User: What surface does my 64-residue minibinder cover on its target, the sulfurtransferase complex subunit TusB from Bowmanella?

Target: MILHLLRASPFSDQSLCQCLGRVTEQDGIVLMQDAVYALRGQEQAWYNPMTSVSSLYALKEDIEARGISAPEQVHVIGYPELVTLTLKFDNVISW

Starting binder: SSSPFFSDEELEELLDRMVEVVADRLKNSDEDDVRELARLWIEFLRRMGYDVDEAEDRFAAIFQ

This is the structural model for those sequences.
């Protein structure tokens, strides 16, 4: 089980696309910082693959700072929950 | 006036667990990967508004 942390906007960086090519059903994805802009990417080819990940998280601080609304399938979490996730997963990869 | 996400006791228990995880994973994992995990936890604690000096010192003691 790998927890993938993404920080860069998928509109200007390949990290989300690269991550989606490696993610498994047991893995989780956390959208942080500018990566939360992925939630505005409904027309992008990577959007449906991204929202198909059952363990998709977005950091509350970062979506609120940017005025982004998360759809229902996205788990909105704070830093305390993020720490718990990093303890739960076998490995953490930052992209 | 609500304060931190963890009480002082909860934070100390969390730091004890983090140190234990770092020390245990160093037995079975690449040191650079374990150092990155410790760095991420320091970042998260700092984002929550905690003073990270104790956590940094405890992790540094493991990696020396």
């Amino acid at each position: 089980m790998i927890l993938h942390l993404l920080r860069a906007s998928p509109f200007s960086d390949q990290s989300l696309c690269q991550c989606l090519g490696r993610v498994t059903e047991q893995d989780g994805i956390v959208l942080m910082q500018d990566a939360v802009y992925a939630l505005r990417g409904q027309e992008q080819a990577w959007y449906n693959p991204m929202t198909s990940v059952s363990s998709l998280y977005a950091l509350k601080e970062d979506i609120e700072a940017r005025g982004i609304s998360a759809p229902e399938q996205v788990h909105v979490i704070g830093y305390p929950e993020l720490v718990t996730l990093t303890l739960k997963f076998d490995n953490v990869i930052s992209w | 006036s609500s304060s931190p996400f963890f009480s002082d006791e909860e934070l100390e228990e969390l730091l004890d667990r983090m140190v234990e995880v770092v020390a245990d994973r160093l037995k079975n994992s690449d040191e650079d990967d374990v150092r990155e995990l410790a760095r991420l936890w320091i970042e998260f604690l700092r984002r929550m508004g905690y003073d990270v000096d104790e956590a940094e010192d405890r992790f540094a003691a493991i990696f020396q």

Reply: It covers a largely nonpolar target helix bearing Y79, P80, L82, V83, T86 and L87, the following loop with F89 and D90, and nearby strand residues such as L5. Two binder helices supply most of the contacts. Every structure and effect here is predicted, and nothing rests on measured binding. Each candidate is built on and compared with the reference, the best design so far.

User: Binder F6 rests on target P80, and binder L37 grazes target V92. True or false: F6Y+L37I weakens binding.

Reply: True, it is predicted to be weaker. I37 packs against target V92, but Y6 leaves target P80, as does binder M48. Uncovering that proline may contribute, though the two mutations aren't separated here.

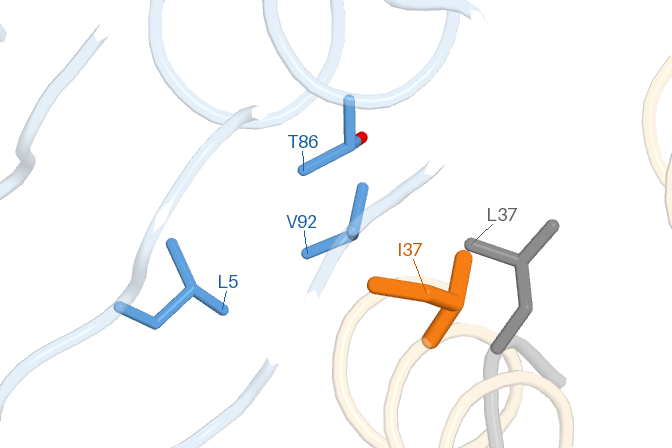
L37I is shown with the old side chain in gray, the new one in orange, and target L5, T86 and V92 in blue. Only one of the repeated predictions is pictured each time, with dashes for its possible hydrogen bonds; the text goes by what most predictions agree on, which may be fewer bonds.

User: L40, in the binder's second helix, lies against target L5. Can I order L40F without worrying about losing binding?

Reply: No, predicted binding drops sharply. The candidate has no reliable placement on the target, possibly because a rigid ring fits poorly where leucine sits.

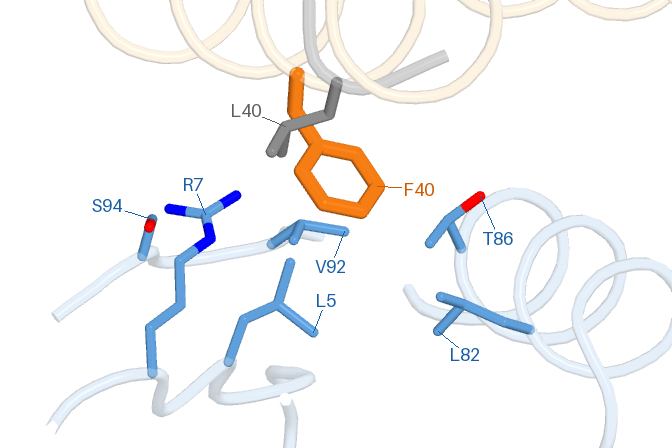
L40F is shown among target L5, R7, L82, T86, V92 and S94.

User: M18, in the binder's first helix, brushes target V83. Any binding benefit from M18I+L40F?

Reply: None, the pair is a large predicted liability. Its placement is again uncertain. L40F does that alone, so this says little about M18I.

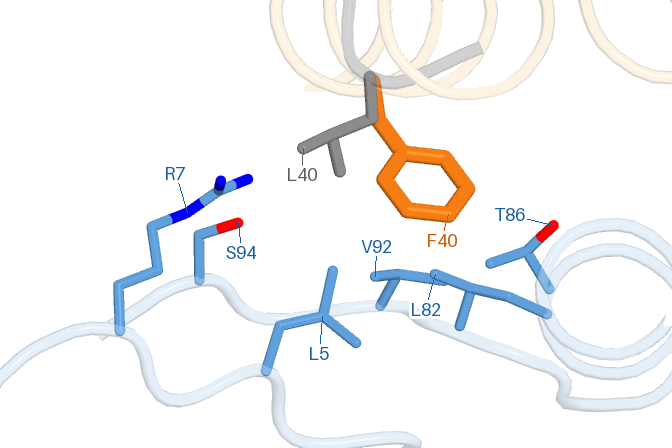
L40F, overlaid on the reference pose, appears near target L5, L82 and T86.

User: Binder R25 hydrogen-bonds to the backbone of target F89 and D90, while binder E43 has no lasting contact. Claim: R25Y+E43W binds better than the reference. Agree or disagree?

Reply: Disagree, it is predicted to bind far worse, with no dependable bound arrangement. Tyrosine cannot reproduce arginine's several hydrogen-bond donors, which may matter, but the added tryptophan could also be responsible.

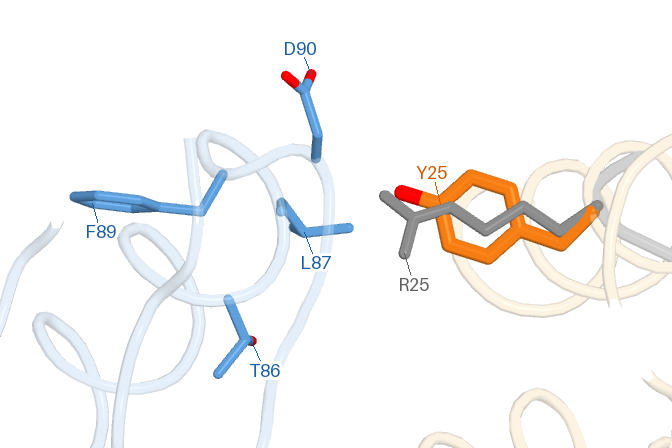
R25Y, overlaid on the reference pose, appears with target T86, L87, F89 and D90.

User: Binder V21 grazes target L87. Binder W41 covers target T86 and L87 and hydrogen-bonds to that threonine. Is V21A+W41Y likely to make the binder stickier?

Reply: No, it is modelled as less sticky. Y41 keeps the hydrogen bond but lies on target V83 and T86, while A21 only skims target L87. Two smaller side chains may leave that leucine poorly covered.

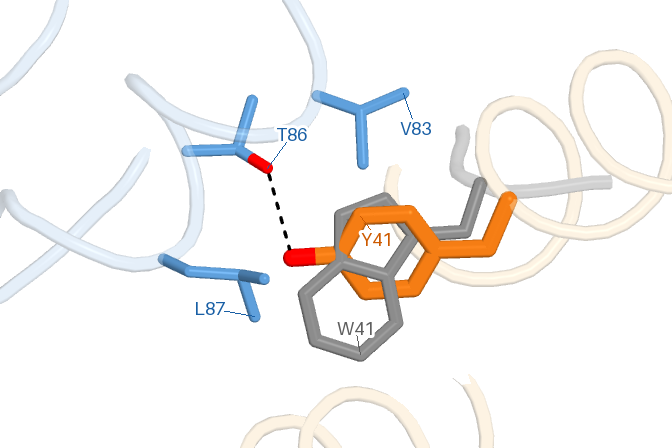
W41Y is shown beside target V83, T86 and L87.

User: I only have budget for improvements. Binder loop residue S29 has no stable target contact. Does S29L qualify?

Reply: It doesn't, as predicted binding is flat. L29 settles on target N91, and binder E36 and F44 reach target S94 and M32 respectively, without a clear payoff. The starting design remains the reference.

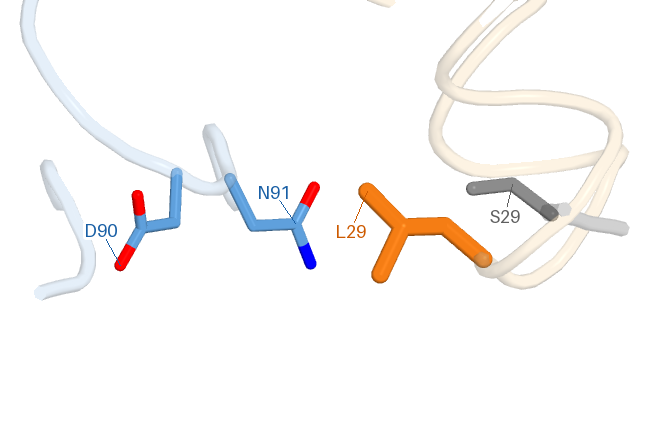
S29L is shown near target D90 and N91.

User: Binder L14 packs against target V83. Binder R47 lies on target Y79 and forms a salt bridge with target E61. True or false: L14M+R47W weakens binding.

Reply: True, it is predicted to be much weaker. M14 scarcely reaches target V83, and W47 keeps the tyrosine contact without the salt bridge. Looser packing, lost charge or tryptophan's bulk could each contribute.

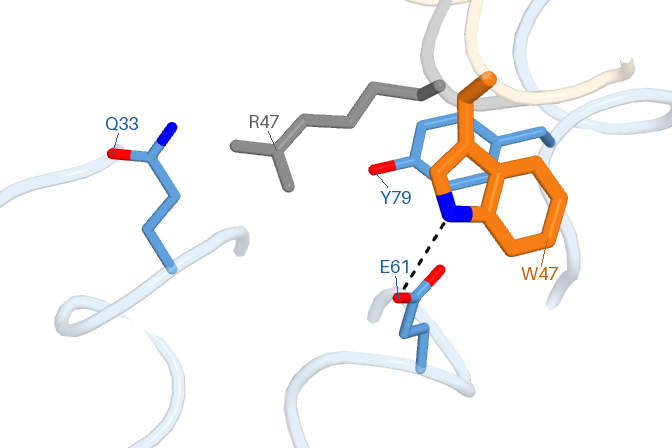
R47W is shown with target Q33, E61 and Y79.

User: Binder N28 makes no lasting contact, and binder F44 sits on target Y79, L82 and V83. Can I order N28R+F44L without risking binding?

Reply: Yes, binding is expected to improve, and this becomes the reference. R28 hydrogen-bonds to the backbone of target D90, while L44 keeps phenylalanine's partners. Binder V21, S29 and L37 gain contacts with target L87, N91 and T86 respectively. Arginine's reach or closer seating around the smaller leucine may help, but neither mutation can take sole credit.

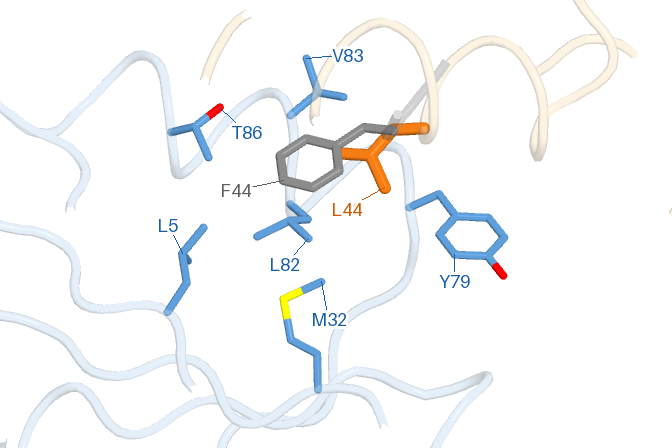
F44L is shown with target residues including Y79, L82 and V83.

User: Binder L37 now touches target T86 and V92. Any benefit from L37I alone?

Reply: None, it is a predicted liability. I37 keeps target V92 but loses target T86, and a new salt bridge from binder E36 to target R7 doesn't compensate. Branching nearer the backbone probably makes it harder to span both residues.

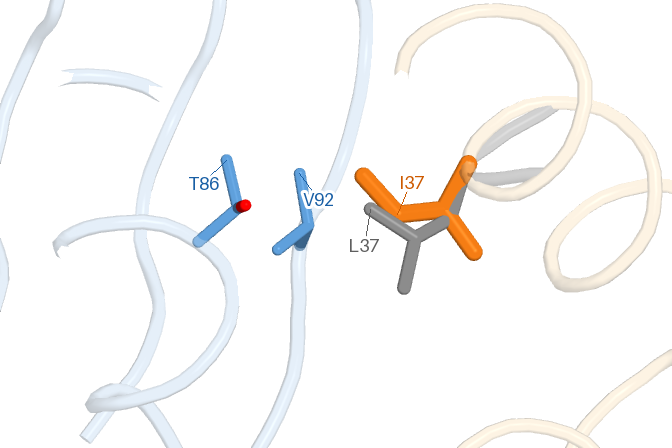
L37I is shown beside target T86 and V92.

User: Binder S29 now hydrogen-bonds to target N91. Claim: S29L beats this reference. Agree or disagree?

Reply: Agree, it is predicted to bind better, and it joins N28R+F44L in the reference. L29 packs against target N91 in place of the hydrogen bond, while binder R25 loses its bond to target D90. The same mutation is neutral in the starting design, so N28R+F44L may position the loop to make leucine's larger surface useful.

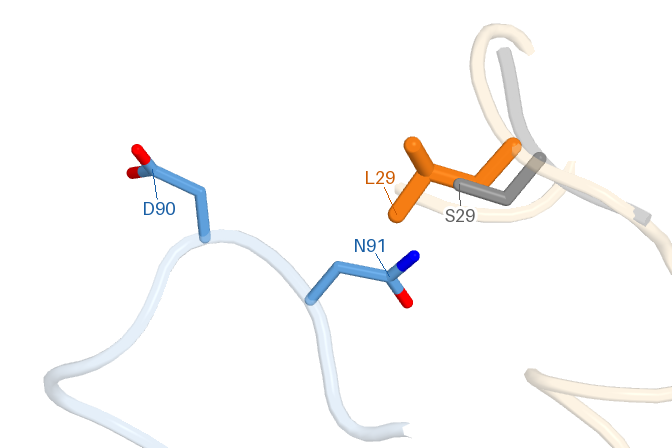
S29L is shown with target D90 and N91.

User: Binder W41 still bonds to target T86 and covers it and target L87. Is W41Q likely to be stickier?

Reply: No, it is modelled as far less sticky, with no trustworthy docked position. Glutamine can donate a hydrogen bond but probably cannot replace the broad nonpolar ring.

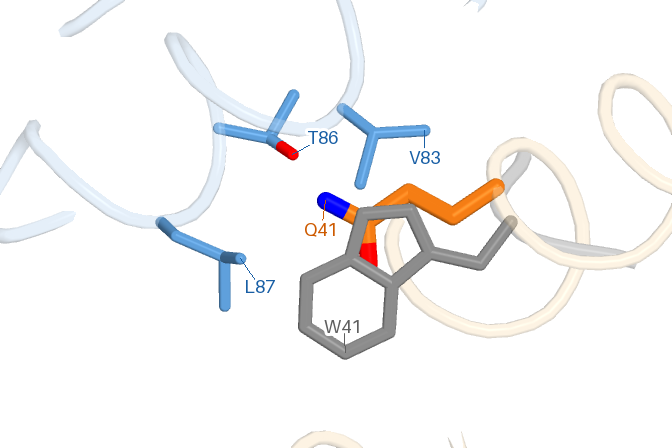
W41Q, overlaid on the reference pose, appears with target V83, T86 and L87.

User: Binder D33 lightly touches target N91, V92 and I93. Does D33S qualify for my improvements-only budget?

Reply: It doesn't, as predicted binding goes down. S33 has no persistent target contact. Aspartate may stabilize the start of the binder's second helix, but such faint contacts don't settle the cause.

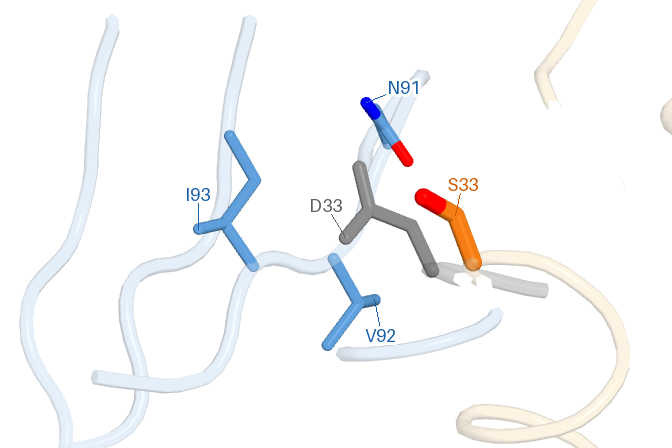
D33S is shown near target N91, V92 and I93.

User: Binder L11 has no regular contact, whereas binder W41 covers target T86 and L87. True or false: L11F+W41Q weakens binding.

Reply: True, and by a large predicted margin. F11 stays off the target, and binder M18 shifts from target V83 to L87. Q41 keeps the hydrogen bond to target T86 without the packing, suggesting that the bond alone is insufficient.

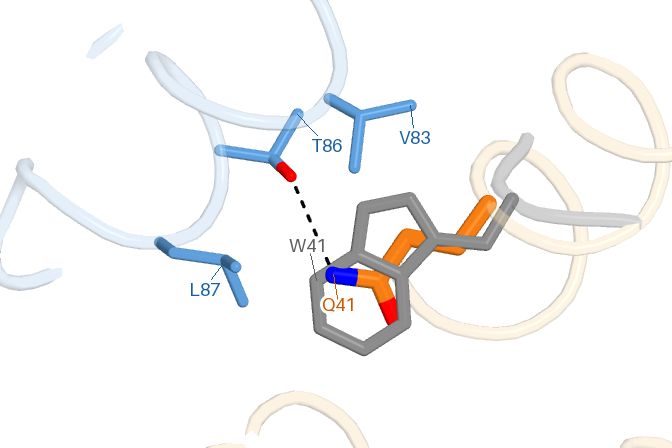
W41Q is shown beside target V83, T86 and L87.

User: Binder L40 now skims target L5, R7, M32, L82 and T86, and binder R47 rests on target Y79. Can I safely order L40Y+R47I?

Reply: No, computed binding falls steeply. Y40 meets target L5 and I47 keeps target Y79, but binder M18 and V21 lose their packing against target V83 and L87. The ring may pry the first helix away, although R47I could contribute.

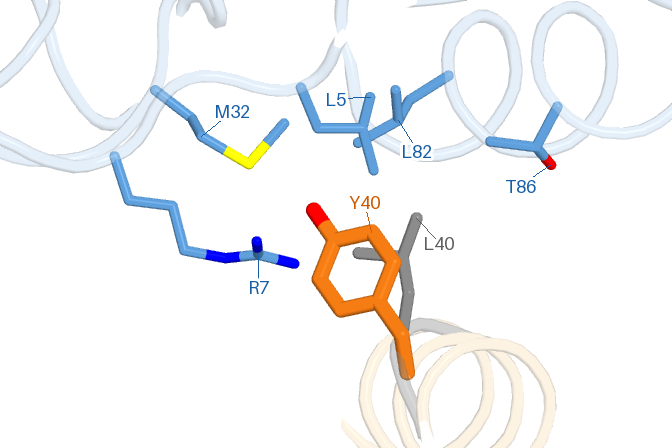
L40Y is shown among target L5, R7, M32, L82 and T86.

User: Given those light contacts at binder L40, any benefit from L40F in this reference?

Reply: None, it is a major predicted liability. F40 presses against target L5, M32, L82 and T86, yet binder M18 loses target V83. Extra local contact seems to come at the expense of the fit elsewhere.

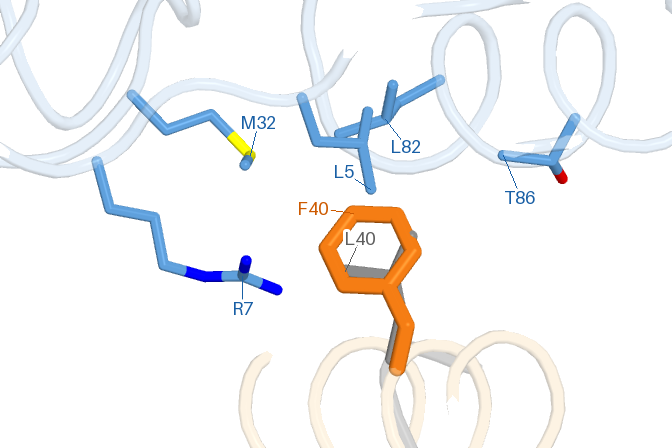
L40F is shown among target L5, R7, M32, L82 and T86.

User: Binder R47 touches target Y79, with no salt bridge in this reference. Claim: R47L binds better. Agree or disagree?

Reply: Disagree, it is predicted to be about equal, so the reference stays. L47 also lies on target Y79, suggesting that leucine can stand in for arginine's nonpolar stem.

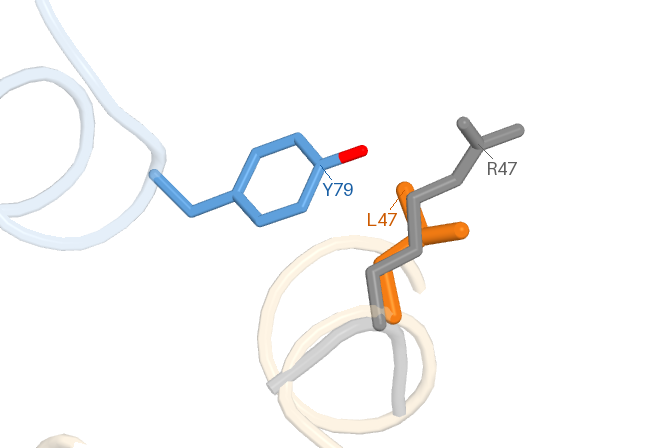
R47L is shown beside target Y79.

User: Binder E13 has no stable contact, and binder L40 brushes the patch around target L5. Is E13R+L40F likely to be stickier?

Reply: No, it is expected to be less sticky. R13 stays off the target, F40 fills that patch, and binder E43 forms a salt bridge with target R7. However, binder M18 and L44 lose target V83, and binder M48 loses target P80. The bridge may explain why the drop is milder than with L40F alone.

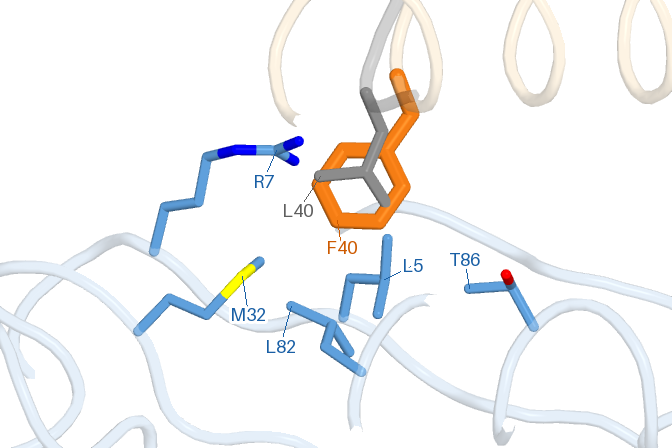
L40F is shown with target L5, R7, M32, L82 and T86.

User: Binder M18 packs against target V83. Does M18I earn a place in my budget?

Reply: It doesn't, as predicted binding declines. I18 loses that valine and only grazes target L87, probably because it lacks methionine's flexible reach.

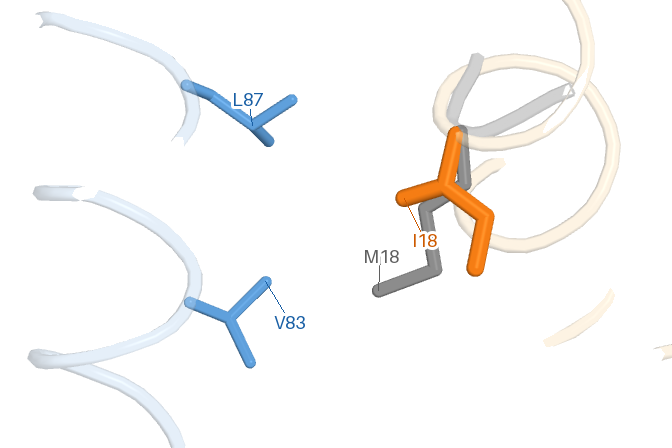
M18I is shown near target V83 and L87.

User: Which design is best overall?

Reply: The one carrying N28R+S29L+F44L, which has a confidently modelled interface and is predicted to bind far better than the start.

Its sequence: SSSPFFSDEELEELLDRMVEVVADRLKRLDEDDVRELARLWIELLRRMGYDVDEAEDRFAAIFQ

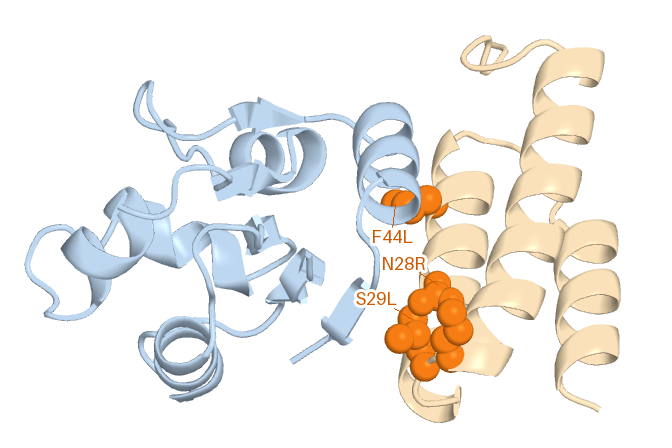
The whole final complex shows the target in pale blue, the binder in pale orange, and the N28R, S29L and F44L side chains as orange spheres.

User: What does this target want from a binder?

Reply: The predictions favor well-fitted nonpolar cover over its helix. Binder W41 supplies a broad ring over target T86 and L87, plus a hydrogen bond. Binder L14, M18 and L44 cover target V83, binder V21 meets target L87, and binder L37 spans target T86 and V92. Binder F5, R47 and M48 cover the end around target Y79 and P80, with leucine about as good at binder position 47.

Around the target's loop, they favor arginine at binder position 25 for backbone hydrogen bonds, and leucine at 29 against target N91 once N28R+F44L is present. That pair is supported only as a unit.

They argue against aromatic rings at binder position 40, glutamine at 41, isoleucine at 18 or 37, and serine at 33. Added contacts alone are a poor guide, especially when they cost the packing against target V83.